The site on this target is mostly greasy. Leucines, valines and isoleucines line its strands, with prolines and a few aromatic residues around them, and charged residues such as R34, D36 and E71 sit among them. The strands also carry backbone groups that can pair with a neighbouring strand. A binder therefore has to do two things at once: fill the hydrophobic surface with side chains of the right size, and satisfy the backbone and the scattered charges without burying a polar group that has no partner.

The target is a glutathione S-transferase from Chloroflexota, possibly only one domain of it. Enzymes of this family typically attach glutathione to other molecules.

Target sequence: MGEYRPASLAVEGFIHASLPGQVLGVANRFYAGRQDLLLLWIDPQRLRPTIRYELADGDLFPHLYGALNLEAVLAVVSFQPDADGIFRRLPPGA

The binder is a minibinder of 85 residues. Its starting sequence was: SRRYRYVDKYGNIRYLTESELYAILRAAAKKEAEEAKEAKKKKGSSSSSSDFKPIYIAAASAPEFYFYNKNGGPYFAAIIPYKLQ

The predicted pose of the binder on its target:
Amino acid sequence: MGEYRPASLAVEGFIHASLPGQVLGVANRFYAGRQDLLLLWIDPQRLRPTIRYELADGDLFPHLYGALNLEAVLAVVSFQPDADGIFRRLPPGA
Amino acid sequence: SRRYRYVDKYGNIRYLTESELYAILRAAAKKEAEEAKEAKKKKGSSSSSSDFKPIYIAAASAPEFYFYNKNGGPYFAAIIPYKLQ
């Protein structure tokens, strides 16, 4: 059925996800200034793949060991930086 | 039959079918794969997974309940590079 399988799943064995408090730091670290981003809000209680919290960059991040089943997606939001290219606002999912 | 809430860059809300959401995510996966290839060429090194990651991040400006379910567990987020054609 419908699922999301990014290249990272094939290459690394898992999909990278974030807790809400981790989103802006990662956007600014890896995607500063980009205007072509979407943010998916995901309900982990609906996820079918195994979730493992693993250390990366000094923090524990949720990794999804398997494809993202679409039933777990709560919302899709355009994710835009401020005019200076810095992400400061986390758009709500609901 | 299921409707997925989509909010565009202007704040407009519309609802997608599962088929439409799947098409968006399939295109995003293709884009991610293309960007990973370009990043690999530029660096010439295989040591960095950070060039390849979809994204993780911090600091909500909204009330806590927008980001946590009623049992206190957080929702997750995935940042997906996507360019509409």

Both the structures and the outcomes below were computed, not measured: a structure prediction model folded each variant with the target, and its confidence in the interface stood in for binding.

In the starting model, binder strand 3 (F76 to P81) ran along the target strand holding L38, L40 and I42, sharing backbone hydrogen bonds with it. Binder strand 1 (Y4 to V7) paired in the same way with target V76 and S78. Binder helix 1 laid L21, Y22 and L25 over target residues that included Y4, L40 and L70. Every trial changed two positions of the running best together, so an outcome belongs to the pair unless another trial separates them.

Trial 1: L21W and I79L

L21W, on helix 1, was combined with I79L, on strand 3. The pair was predicted to destabilize the complex, and the starting design remained the running best. Binder L21 had packed on target L70 and V73, and binder I79 on target V23, A27, L37 and F79. The model gave no reliable placement for the variant, so its new contacts are unknown. The tryptophan may have been too bulky for the space leucine had filled, but the pair leaves this open.

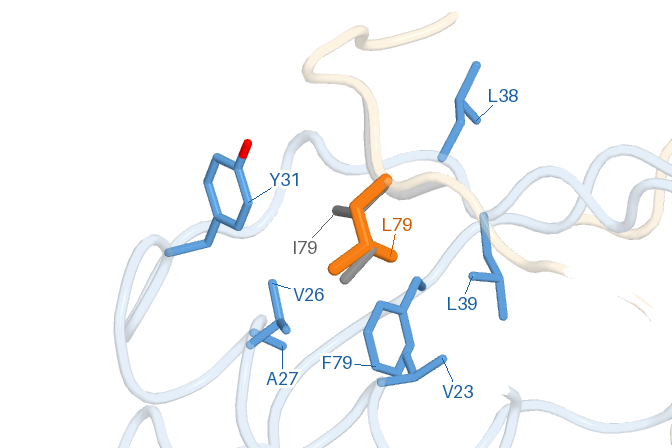
Close-up of I79L, with the old side chain in gray, the new one in orange and target residues including V23, A27, L37 and F79 in blue. These views use one predicted model apiece and draw its polar contacts as dashes; a bond that most other predictions lack is treated as absent in the text.

Trial 2: F67L and I80L

F67L, in a loop, was joined to I80L, on strand 3. The predicted effect was close to nil, and the running best was kept. Binder L80 held everything I80 had: packing on target Y4 and L40, and the backbone pairing with L38. Leucine and isoleucine are equally greasy and similar in size, which probably explains the tolerance. Binder F67 had touched target P20, and L67 made no lasting contact. The binder also shifted slightly on the target.

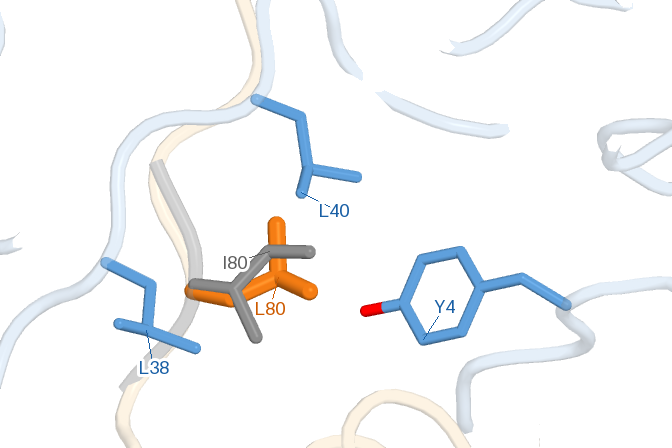
Close-up of I80L, with target residues Y4, L38 and L40.

Trial 3: N69D and F76A

N69D, in a loop, came with F76A, on strand 3. By the model, the variant was about as likely to bind as before, and the running best did not change. This is surprising. Binder F76 had packed on nine target residues, among them L19, I42, Y53, P62 and L64, and alanine kept only the backbone pairing with I42. Residue 69 touched nothing before or after. The contacts do not explain why so large a loss of packing cost so little.

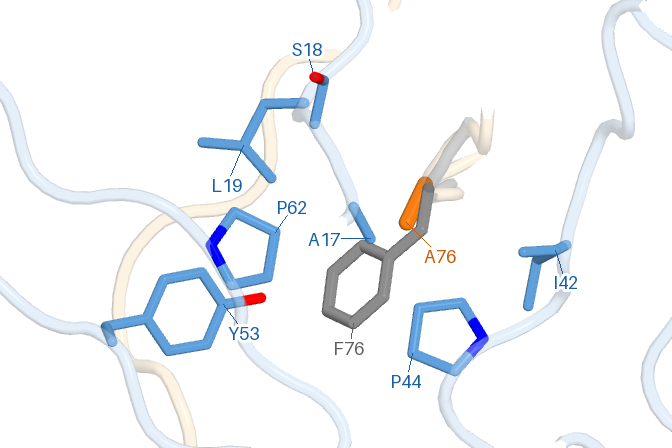
Close-up of F76A, with target residues including L19, I42, P44, Y53 and P62.

Trial 4: E35D and I80Y

E35D, on helix 1, was paired with I80Y, on strand 3. The variant ranked worse, so the running best stood. Binder E35 had formed a salt bridge with target R34 while lying near the like-charged D36, and aspartate keeps the charge on a shorter side chain. Binder I80 had packed on target Y4 and L40. No trustworthy pose came back, but tyrosine is much larger than isoleucine and may not have fitted there.

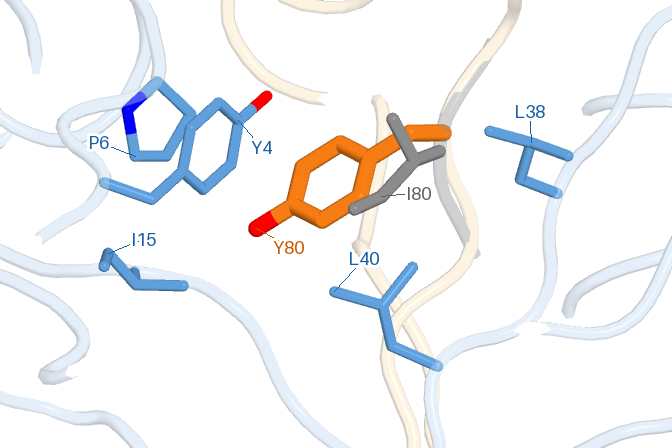
Close-up of I80Y, with target residues including Y4, L38 and L40.

Trial 5: N69F and I80W

N69F, in a loop, was tested with I80W, on strand 3. The modelled interaction got weaker, and the pair was dropped. Binder N69 had no contact to lose, whereas I80 sat on target Y4 and L40. The new pose was too uncertain to read. Tryptophan is larger still than tyrosine, so crowding at position 80 is again a reasonable guess, though F69 cannot be cleared.

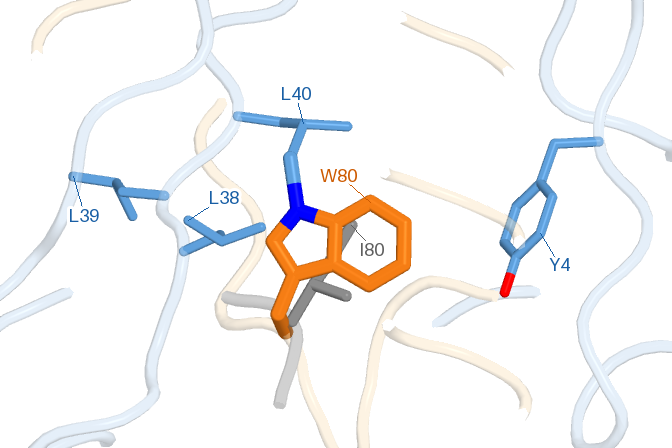
Close-up of I80W, with target residues Y4, L38, L39 and L40.

Trial 6: F52Y and Y56M

Two loop mutations, F52Y and Y56M, were made together. The prediction hardly moved, and the running best was retained. Binder F52 had packed on target V11 and E12, while Y52 only grazed target Y31. Residue 56 made no lasting contact in either form. Elsewhere, binder Y75 gained packing on target I42 and I80 on L38, but E18 drew close to the like-charged E71. These small gains and losses may have offset one another.

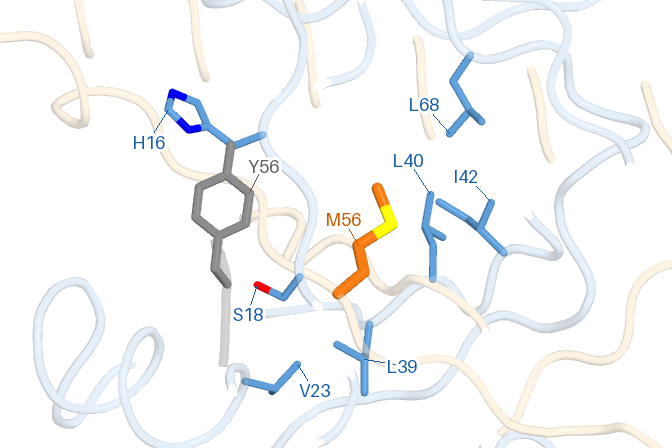
Close-up of Y56M, the old binder laid onto the new pose, with target residues including H16, L39, L40 and I42.

Trial 7: R5H and S50A

R5H, on strand 1, was combined with S50A, in the loop's serine run. The predicted effect was negative, and the running best stayed in place. Binder R5 had paired backbone to backbone with target V76, while its side chain hydrogen-bonded to the backbone of G93. S50 had touched nothing. The new pose was unreliable, but histidine is shorter than arginine and may have lost the bond to G93.

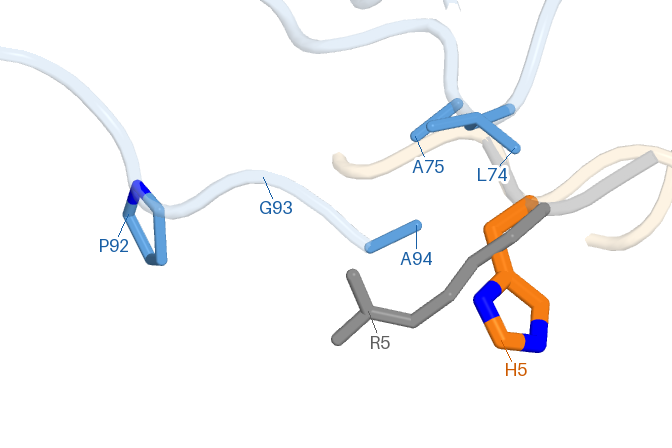
Close-up of R5H, with target residues L74, A75, P92, G93 and A94.

Trial 8: E32Y and Y82N

E32Y, on helix 1, was joined to Y82N, just after strand 3. This pair was less likely to bind, by the model, and was not kept. The side chain of binder E32 had hydrogen-bonded to the backbone of target A7, and binder Y82 had packed on L38 while its backbone paired with D36. The model could not settle the new contacts. Asparagine is smaller and more polar than tyrosine, a poor match for a leucine, but the loss could equally lie at position 32.

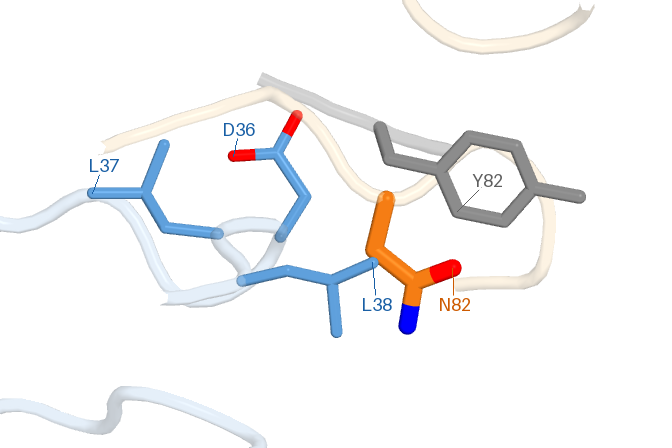
Close-up of Y82N, with target residues D36, L37 and L38.

Trial 9: A33H and P54L

A33H, on helix 1, was made with P54L, in a loop. The variant ranked level with the running best, which was kept. Binder A33 had only skimmed target A7, and H33 packed on both P6 and A7. Position 54 stayed free of contact. As the pose shifted, binder E32 gained a hydrogen bond to target Y4, I80 packed on L38 and K83 on D36. The contacts do not show why these additions brought no predicted benefit.

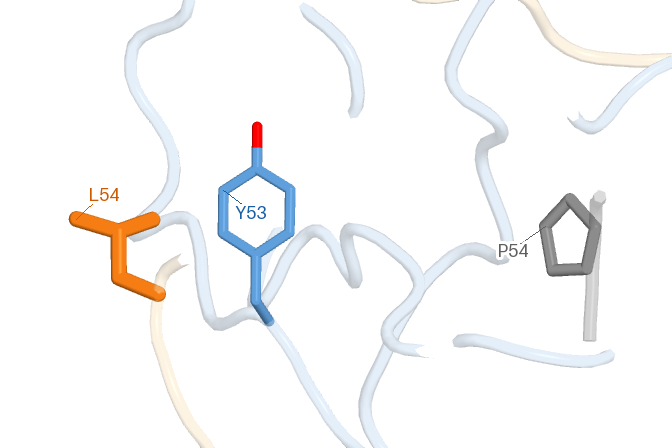
Close-up of P54L, the old binder laid onto the new pose, with target residue Y53.

Trial 10: R5F and I79V

R5F, on strand 1, was paired with I79V, on strand 3. The complex was predicted to be less stable, leaving the running best as it was. Phenylalanine has no polar group to replace the arginine side chain's hydrogen bond to the backbone of target G93. Valine is smaller than isoleucine, which had packed on target V23, A27, L37 and F79. Either change could have hurt, and the pose was too uncertain to tell them apart.

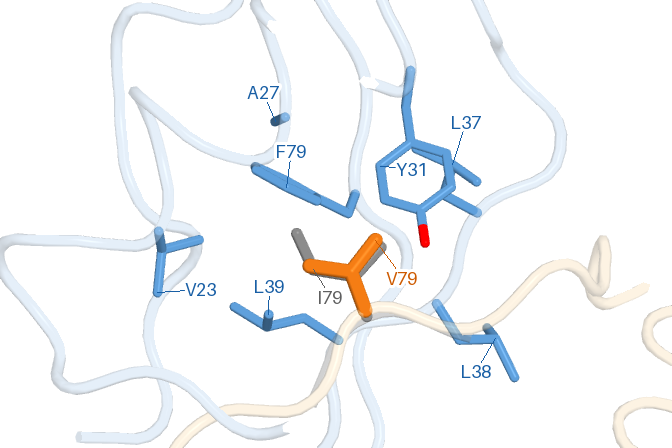
Close-up of I79V, with target residues including V23, A27, L37 and F79.

Trial 11: E35A and F52S

E35A, on helix 1, came with F52S, in a loop. The predicted effect was positive, and both mutations entered the running best. On paper the pair gave contacts away: binder E35 lost its salt bridge with target R34, and residue 52 lost its packing. But alanine also removed a negative charge from beside target D36, which may have helped. The pose shifted, and binder Y75 gained packing on W41 and I42. Which mutation mattered more is unknown.

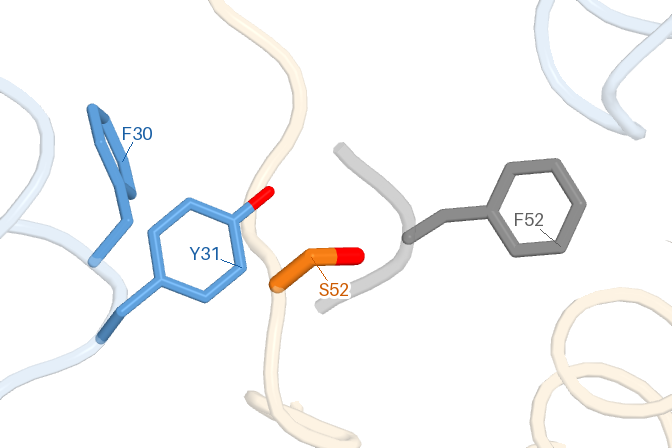
Close-up of F52S, the old binder laid onto the new pose, with target residues F30 and Y31.

Trial 12: F67V and I79V

F67V, in a loop, was tested with I79V, on strand 3. The variant ranked far worse, and the running best was untouched. Residue 67 made no lasting contact before or after. Binder I79 had packed on target V26, A27, Y31, L37 and F79, and V79 kept only the last three. Binder F76 also lost its contact with A17. The smaller valine probably covered less of the greasy surface, though so modest a loss hardly accounts for so large a drop.

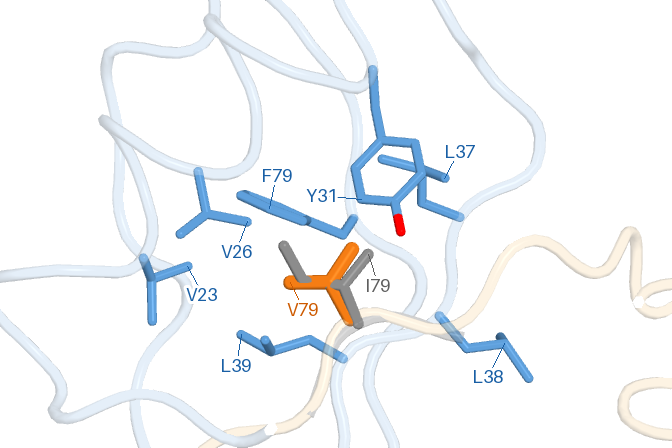
Close-up of I79V, with target residues including V26, Y31, L37 and F79.

Trial 13: L21V and E32Y

L21V and E32Y, both on helix 1, were made together. The modelled interaction became much weaker, and neither was carried forward. Binder L21 had packed on target L70 and V73, and E32 had packed on A7 and hydrogen-bonded to its backbone. No dependable new pose was available. Tyrosine is bulkier than glutamate and lacks its charge, so it may have suited the spot by A7 poorly, but the smaller valine may share the blame.

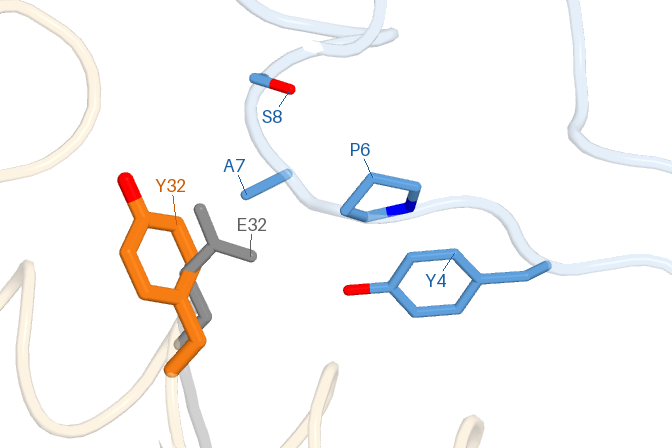
Close-up of E32Y, with target residues Y4, P6, A7 and S8.

Trial 14: E18R and A58P

E18R, on helix 1, was combined with A58P, in a loop. The pair was predicted to stabilize the complex and joined the running best. The side chain of binder E18 had hydrogen-bonded to the backbone of target G2. R18 kept that bond, added one to the backbone of M1, packed on L70 and formed a salt bridge with E71. Swapping a negative charge for a positive one beside a glutamate is the likeliest reason for the gain. P58 touched nothing, though nearby binder residues P54, Y56 and I57 gained contacts, so its share is unclear.

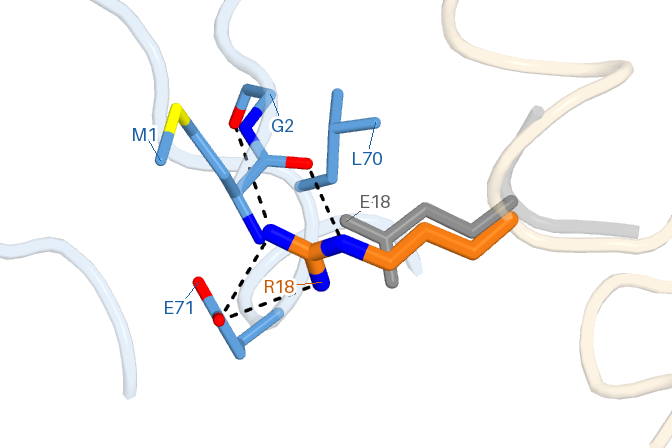
Close-up of E18R, with target residues M1, G2, L70 and E71.

Trial 15: F67W and G73V

Two loop mutations, F67W and G73V, were made together. The variant ranked better and became the running best. Binder F67 had packed on target L19 alone, while W67 reached P20, W41, L90 and P92. V73 packed on Q45, where glycine had no side chain to offer. Binder Y66 also gained packing on P92 and a backbone pairing with G93, while the loop contacts of P54, Y56 and I57 disappeared. The large aromatic surface of tryptophan plausibly suits this cluster of prolines and hydrophobic residues.

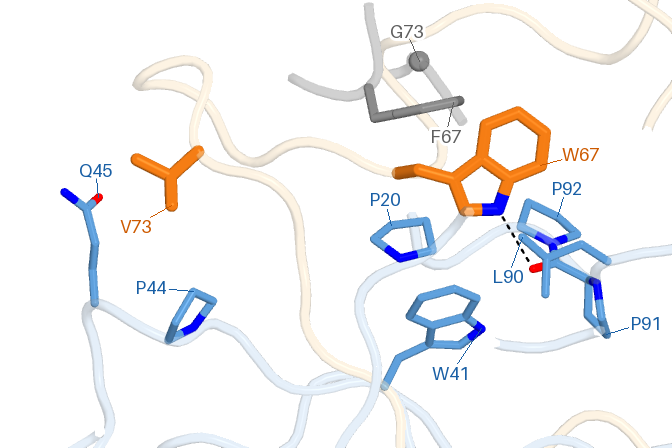
Close-up of F67W and G73V, the old binder laid onto the new pose, with target residues including P20, W41, Q45, L90 and P92.

Trial 16: R5P and Y82V

R5P, on strand 1, was joined to Y82V, just after strand 3. By the model this was a step down, and the running best held. P5 kept the backbone pairing with target V76 and packed on A75 and A94, but lost the side-chain hydrogen bond to the backbone of G93, which proline cannot make. V82 kept both of its predecessor's contacts, with D36 and L38. Binder Y66 also lost its pairing with G93. The missing arginine is the likelier cause, without being proven.

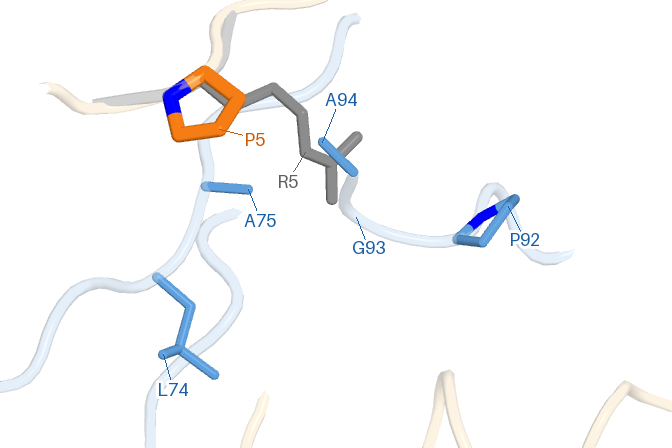
Close-up of R5P, with target residues L74, A75, P92, G93 and A94.

Trial 17: K9Q and F76L

K9Q, in a loop, was made with F76L, on strand 3. The predicted effect was negative, and the pair was rejected. Q9 still packed on target Q80, as K9 had. L76 kept the backbone pairing with I42 and its packing on P44 and P62, but lost A17, L19, I42, L47, I51, Y53 and L64. Leucine is smaller than phenylalanine and probably filled the pocket less well, although F76A in trial 3 had cost almost nothing on the starting design.

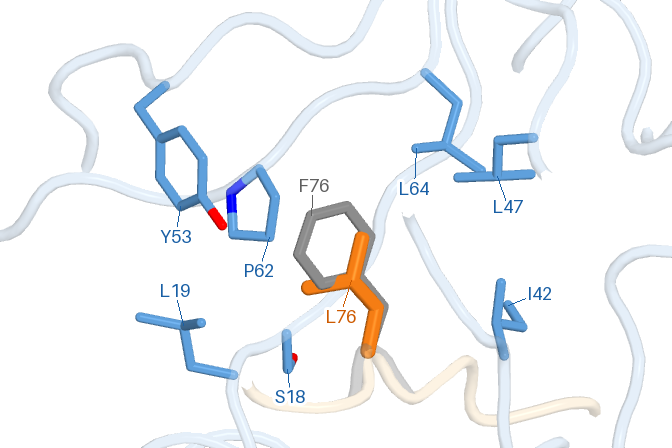
Close-up of F76L, with target residues including L19, I42, L47, Y53, P62 and L64.

The best design overall was the one from trial 15, carrying E18R, E35A, F52S, A58P, F67W and G73V. It ranked far better than the start, and its interface was predicted with confidence.

Final sequence: SRRYRYVDKYGNIRYLTRSELYAILRAAAKKEAEAAKEAKKKKGSSSSSSDSKPIYIPAASAPEFYWYNKNGVPYFAAIIPYKLQ

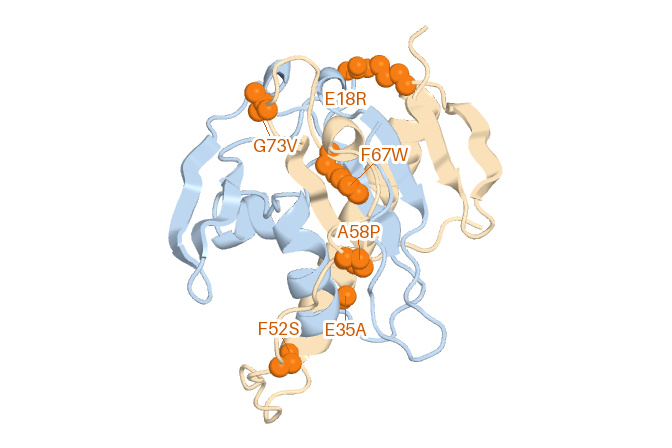
The whole final complex, with the target in pale blue, the binder in pale orange and the side chains that differ from the start as orange spheres.

What this target wants from a binder

The predictions favor a binder that pairs its strands with both target strands and keeps the greasy side chains between them well matched in size. Position 80, over target Y4 and L40, accepted leucine as readily as isoleucine, while both variants with a large aromatic there ranked worse. At position 79, isoleucine is the safe choice: both pairs containing valine lost ground, as did the one containing leucine, always with a partner that could share the blame. Phenylalanine at 76 fills the largest pocket, but its importance is unsettled, since alanine was tolerated in one trial and leucine came with a loss in another.

Polar side chains earn their place where they meet a definite partner. Arginine at 5, bonded to the backbone of target G93, was never replaced without a predicted loss, whether by histidine, phenylalanine or proline. Glutamate at 32, by target A7, looks worth keeping, as both pairs with tyrosine there did worse. Arginine at 18 suits target E71. Near target D36, a negative charge at 35 seems dispensable, and alanine came with a gain.

At the rim, a broad aromatic at 67 appears to suit target P20, W41, L90 and P92, with valine at 73 a possible help beside Q45. The things to avoid are oversized aromatics at 80, a negative charge facing E71, and the loss of the arginine at 5. Because the mutations came in pairs, each of these lessons is best tested singly before it is relied upon.